The target was an anti-sigma factor antagonist from Bacteroidota: MNFSFTQNKSAHVTVFFLQGRLMEKHHATALINEIENALANGCNKFILNLEKLEYLNSTGLGVLISLYTKIRNHSGELILSNISEPVKKLILISKLNSVFTIIENTDDAKKYFQTKPIS

The starting binder was a nanobody (VHH): QVQLQESGGGLVQAGGSLRLSCAASGGDLEPLVMAWFRQAPGKAREFAAGINSVRGYTDYEDSVKGRFTISRDNAKNTMYLQMNSLKPEDTAVYYCAATVLNYPGPLSRESIYDYWGKGTQVTVSS

The site centered on the target's strand residues T101, I102 and I103. K88, L92 and the loop carrying K95, N97 and S98 made up one neighboring patch, acidic E104 and D108 another, and E77 and Y112 a third. The nanobody's CDR3 covered the strand and reached K88 and the acidic pair, CDR1 lay against the loop, and CDR2 reached E77. Numbering runs sequentially along each chain, not by an antibody scheme.

All structures and binding outcomes here were computed, not measured. Each variant was built on the best design up to that point, which I call the template.

The first variant combined V100G and L101E in CDR3 and came out behind in the prediction. Binder V100 had rested on target L92 and made a backbone hydrogen bond to N97, while binder L101 lay against target K88 and I102. The variant could not be placed reliably. Removing one hydrophobic side chain and charging the next probably spoiled that packing, even with a lysine nearby.

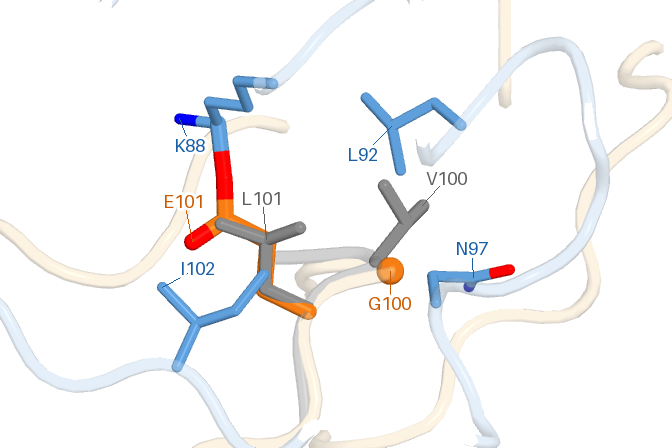
L101E and V100G are shown with target K88, L92, N97 and I102, with old side chains gray, new ones orange and target residues blue. In every panel, a dashed line is a polar contact in that particular model; some don't hold up in repeat predictions, and the text doesn't count them.

L101T with R109N was also predicted to be harmful. Threonine offered less hydrophobic surface for target K88 and I102, and neutral asparagine could not reproduce the salt bridges from CDR3's R109 to target E104 and D108. With no dependable model of the complex, neither swap could be singled out.

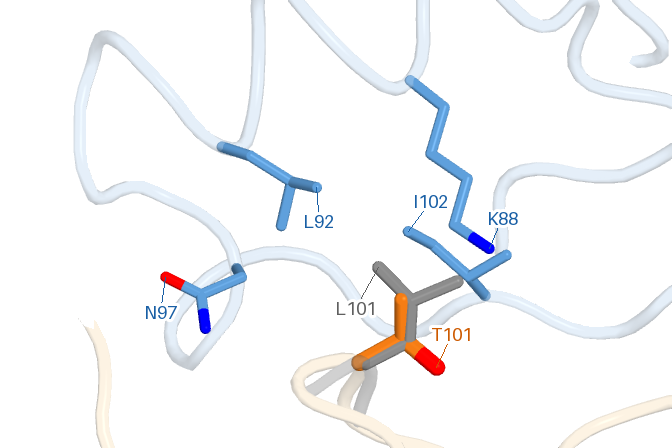
L101T is shown with target K88, L92, N97 and I102.

Pairing R109P with S111Y left the design behind the template in the prediction. Both original CDR3 residues had engaged target E104, the arginine through a salt bridge and the serine through a hydrogen bond. The new binding geometry was uncertain, but proline removed the charge and restricted the backbone, and tyrosine may have been too large for the serine's place.

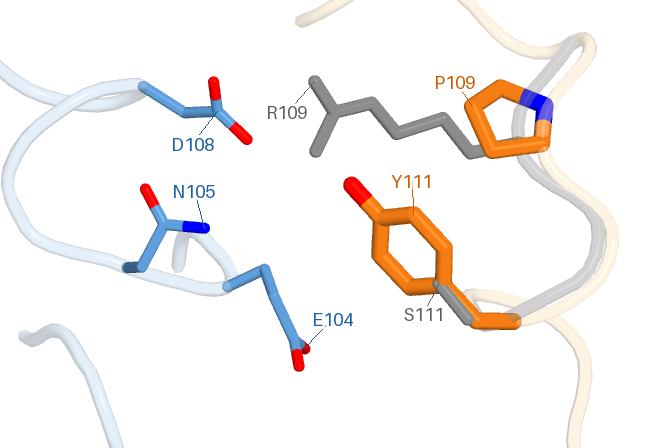
S111Y and R109P appear beside target E104, N105 and D108.

The next variant, Y103F plus R109L, was predicted to do harm. Binder Y103 in CDR3 had leaned on target I103, and phenylalanine kept its ring without the hydroxyl. Leucine at 109 offered nothing polar to the target's acidic pair, a plausible cost, although no trustworthy pose emerged to support that reading.

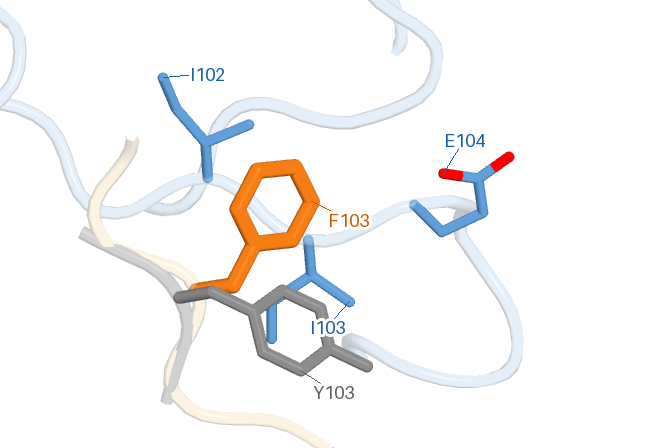
Y103F is drawn with target I102, I103 and E104.

L29R in CDR1 and I112Y in CDR3 together came out behind in the prediction. Binder L29 had nestled against target L92, K95 and N97, whereas binder I112 only grazed target E104. An arginine near K95 might have been repelled, but the variant's placement was too uncertain to tell. The starting design remained the template.

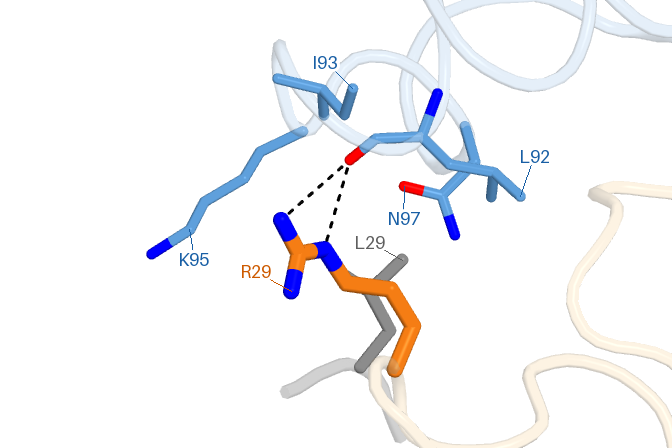
L29R is shown with target L92, I93, K95 and N97.

P104L with R109H, both in CDR3, came out far ahead in the prediction. Binder L104 kept the proline's contacts with target T101, I103 and Y112 and added a backbone-to-backbone hydrogen bond with target I102. Proline has no amide hydrogen to donate, so replacing it plausibly let the loop pair better with the target strand.

Binder H109 gave up the arginine's salt bridges but lay against target E104 and hydrogen-bonded to it. New packing also appeared between binder L32 and target N97, binder L101 and target L92, and binder Y103 and target I102. The two swaps' contributions could not be separated, and both entered the template.

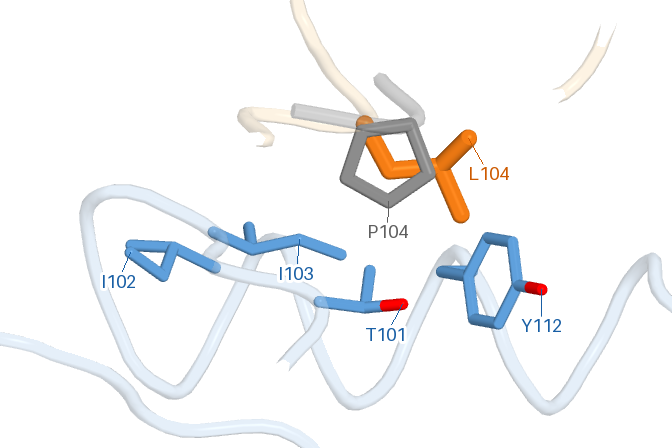
P104L appears with target T101, I102, I103 and Y112.

On its own, Y103I was predicted to be helpful and was carried forward. The binder's tyrosine and the isoleucine that replaced it both rested on target I102, so the contacts did not explain the gain. One possibility is that a beta-branched residue, which favors an extended backbone, suited this stretch beside the target strand.

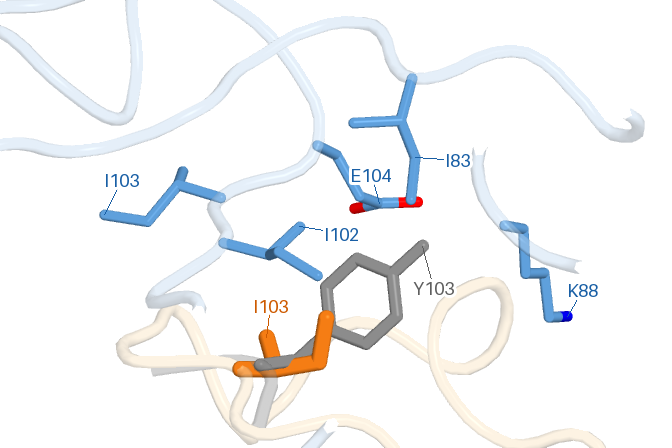
Y103I is drawn with target I83, K88, I102, I103 and E104.

S111D was predicted to be very harmful. The binder's serine had hydrogen-bonded to target E104, and aspartate replaced that donor with a negative charge. No reliable complex resulted, but repulsion between the two carboxylates is a reasonable inference.

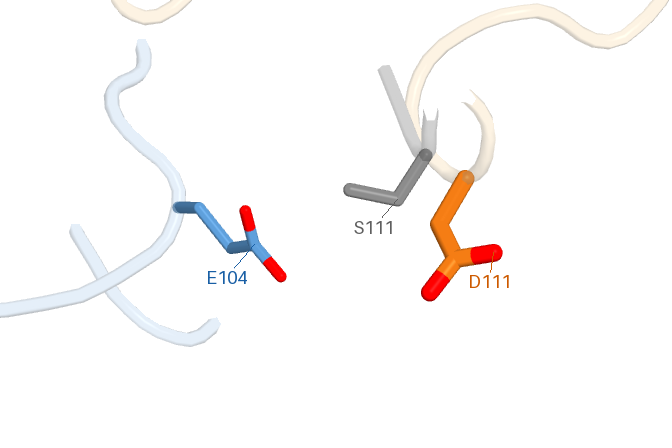
S111D is shown with target E104.

A variant carrying L32M in CDR1 and R55K in CDR2 fell behind in the prediction. Binder L32 had touched target N97 and S98, and methionine kept only S98. Binder R55 had formed a salt bridge with target E77 and a hydrogen bond with target Y112, both of which lysine hardly reached. Positive charge alone apparently did not replace arginine's longer, branched hydrogen-bonding end, though either swap could have caused the decline.

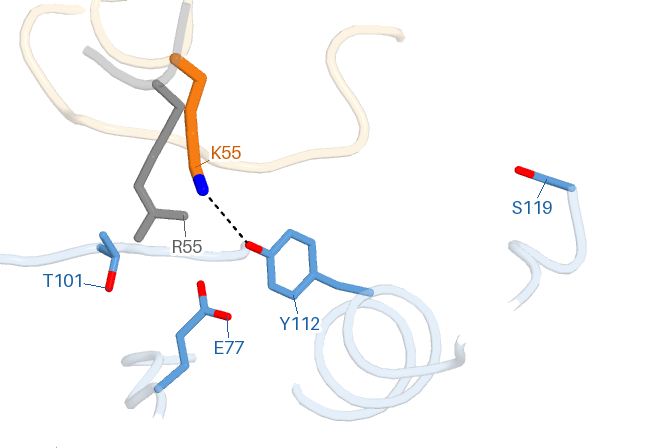
R55K appears with target E77, T101, Y112 and S119.

The single swap L29F came out far behind in the prediction. In the template, this CDR1 leucine lay against target L92 and K95, but phenylalanine held no consistent contact. Being hydrophobic was evidently not enough, and the larger, rigid ring may have fitted poorly.

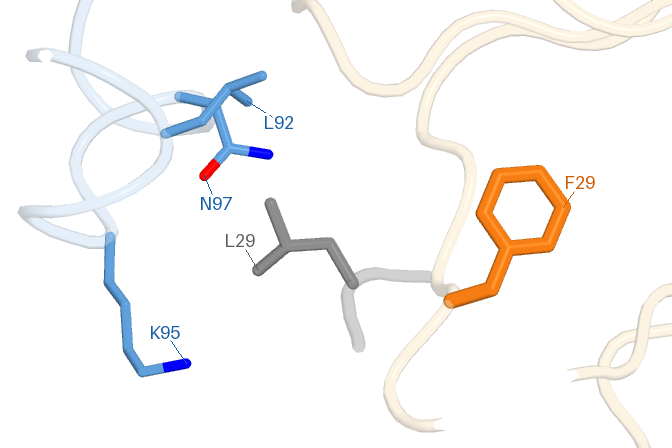
L29F is drawn with target L92, K95 and N97.

Y57F in CDR2 together with D114N in CDR3 was predicted to be strongly harmful. Binder position 57 had no lasting contact before or after. Binder D114 had made a salt bridge with target K88, and the neutral asparagine no longer engaged the target. That lost charge pair was the likelier cause, although it was not tested alone.

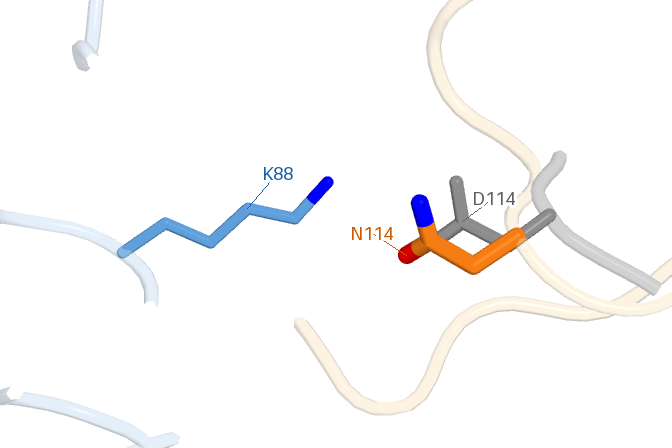
D114N is shown with target K88.

R55H put the design far behind in the prediction. Histidine is shorter than arginine and mostly uncharged at neutral pH, so it probably could not maintain the links to target E77 and Y112. The modelling did not settle on a convincing pose.

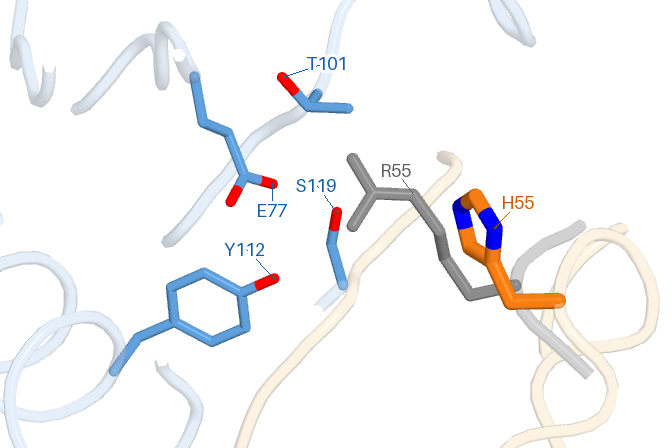
R55H is shown with target E77, T101, Y112 and S119, with the variant laid onto the earlier design's pose.

Substantial harm was also predicted for R55Q with G105D. Binder Q55 lost the arginine's partners and merely brushed target T101. In CDR3, G105 had only skimmed target I103, whereas aspartate packed against I103 and E104 and hydrogen-bonded to the E104 backbone. It also brought a negative charge close to target E104 and D108.

Elsewhere, binder N102 lost its hydrogen bond to the target S98 backbone, binder H109 lost its bond to E104, and binder P106 came away from D108. Repulsion, the missing arginine or both seem to have outweighed the added contacts.

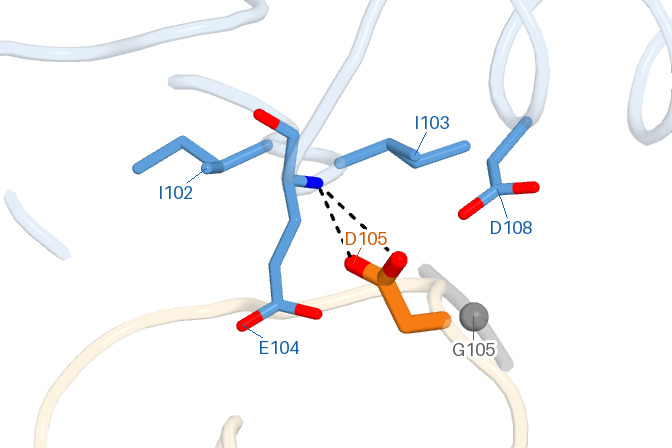
G105D appears with target I102, I103, E104 and D108.

Y57F combined with G105Y came out ahead in the prediction, and both swaps joined the template. Where glycine had offered almost nothing, binder Y105 spread across target I103 and the helix residues D108, K111 and Y112. Binder F57 also met target Y112, which the earlier tyrosine had not steadily touched. An uncharged ring at 105 plausibly covered this surface without repelling its acids, but the gain belonged to the pair.

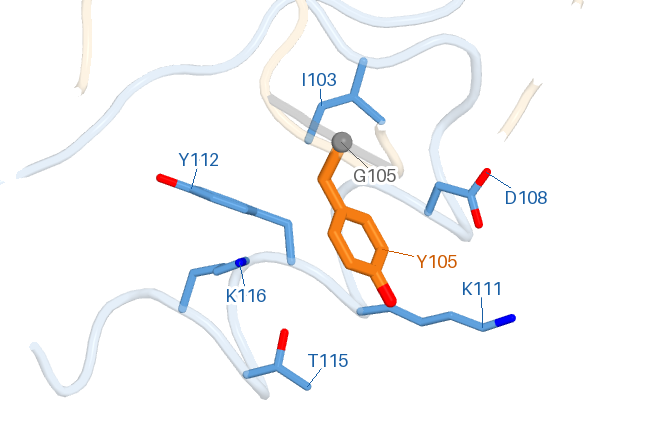
G105Y is drawn with target I103, D108, K111, Y112, T115 and K116.

L32P plus L101A was predicted to be highly harmful. Binder L32 had covered target N97 and S98, and binder L101 had spanned target K88, L92 and I102. The variant had no well-defined placement. Alanine probably left that hydrophobic patch underfilled, and proline may have distorted CDR1.

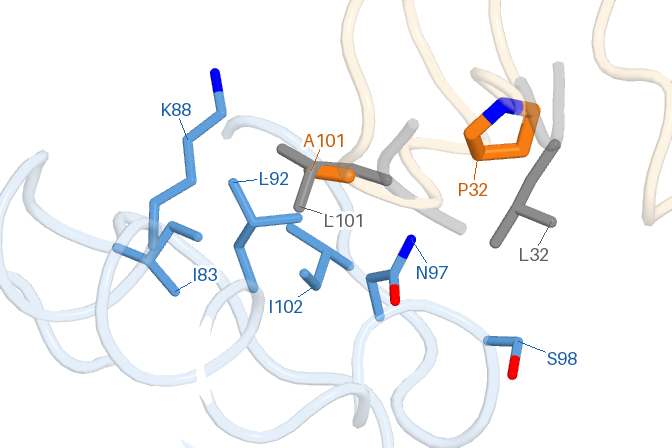
L101A and L32P are shown with target I83, K88, L92, N97, S98 and I102.

L29N with the reversion Y105G was predicted to be harmless, finishing about level with the template, which was kept. Glycine surrendered the tyrosine's broad contact and only grazed target I103 and E104. Binder F57 also left target Y112, and binder L101 left target L92.

Binder N29, however, still lay against L92 as the leucine had, and added a hydrogen bond to its backbone. Binder D28 gained a backbone hydrogen bond to target K95, and binder N102 gained packing against target S98. Gains around CDR1 may have offset the losses around 105.

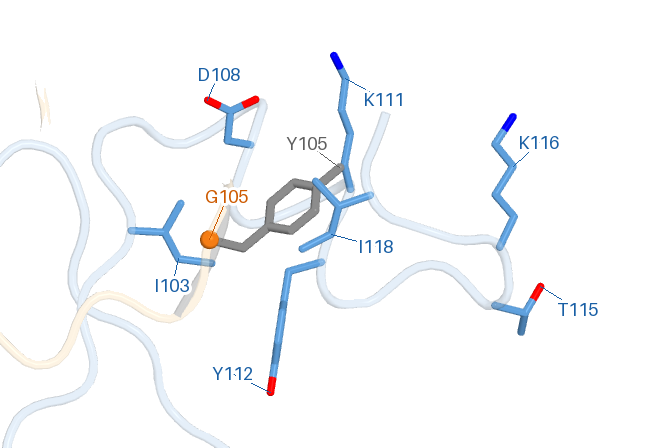
Y105G appears with target I103, D108, K111, Y112, T115, K116 and I118.

With R55I, the design fell far behind in the prediction. Isoleucine could supply neither the salt bridge to target E77 nor the hydrogen bond to target Y112. It found no stable contact, and the nanobody adopted a different pose, suggesting that the arginine had helped set its orientation.

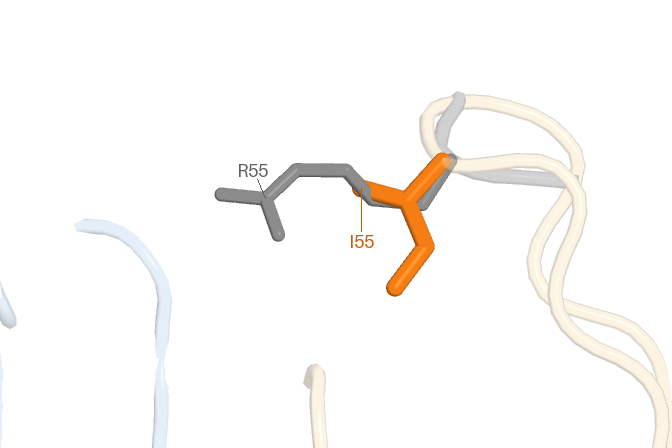
R55I is shown with the old binder laid onto the new pose and no target residue close enough to draw.

The best design overall carried Y57F, Y103I, P104L, G105Y and R109H. It came out far ahead of the start in the prediction, with a confidently modelled interface.

Its sequence was: QVQLQESGGGLVQAGGSLRLSCAASGGDLEPLVMAWFRQAPGKAREFAAGINSVRGFTDYEDSVKGRFTISRDNAKNTMYLQMNSLKPEDTAVYYCAATVLNILYPLSHESIYDYWGKGTQVTVSS

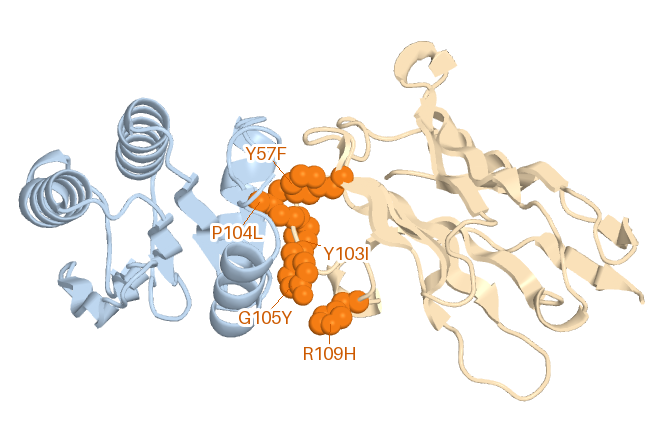
The whole final complex is shown with the target pale blue, the binder pale orange and side chains that differ from the start as orange spheres.

For this target, the predictions favored a CDR3 that paired with the strand and surrounded it with hydrophobic side chains. Binder N102 and L104 made backbone hydrogen bonds with target I102, which argues for a residue with a free amide hydrogen at 104. Isoleucine was preferred to tyrosine at binder 103, and binder V100 and L101 covered the patch around target L92. Every variant that shortened or charged L101 did worse, though always alongside another swap.

Around that core, the clearest preference was for arginine at binder 55, facing target E77 and Y112, since variants with lysine, histidine, glutamine or isoleucine all fell behind. Target E104 was well served by hydrogen bonds from binder H109 and S111. Aromatic rings at binder 57 and 105 were favored together against target Y112, although the ring at 105 was dispensable in the company of L29N. In CDR1, leucines suited 29 and 32, with asparagine a possible alternative at 29.

The predictions argued against acidic side chains near target E104 and D108, clearly at binder 111 and probably at 105, and against large residues at binder 29. They also gave some reason to keep binder D114, although its salt bridge to target K88 was not among the final model's contacts.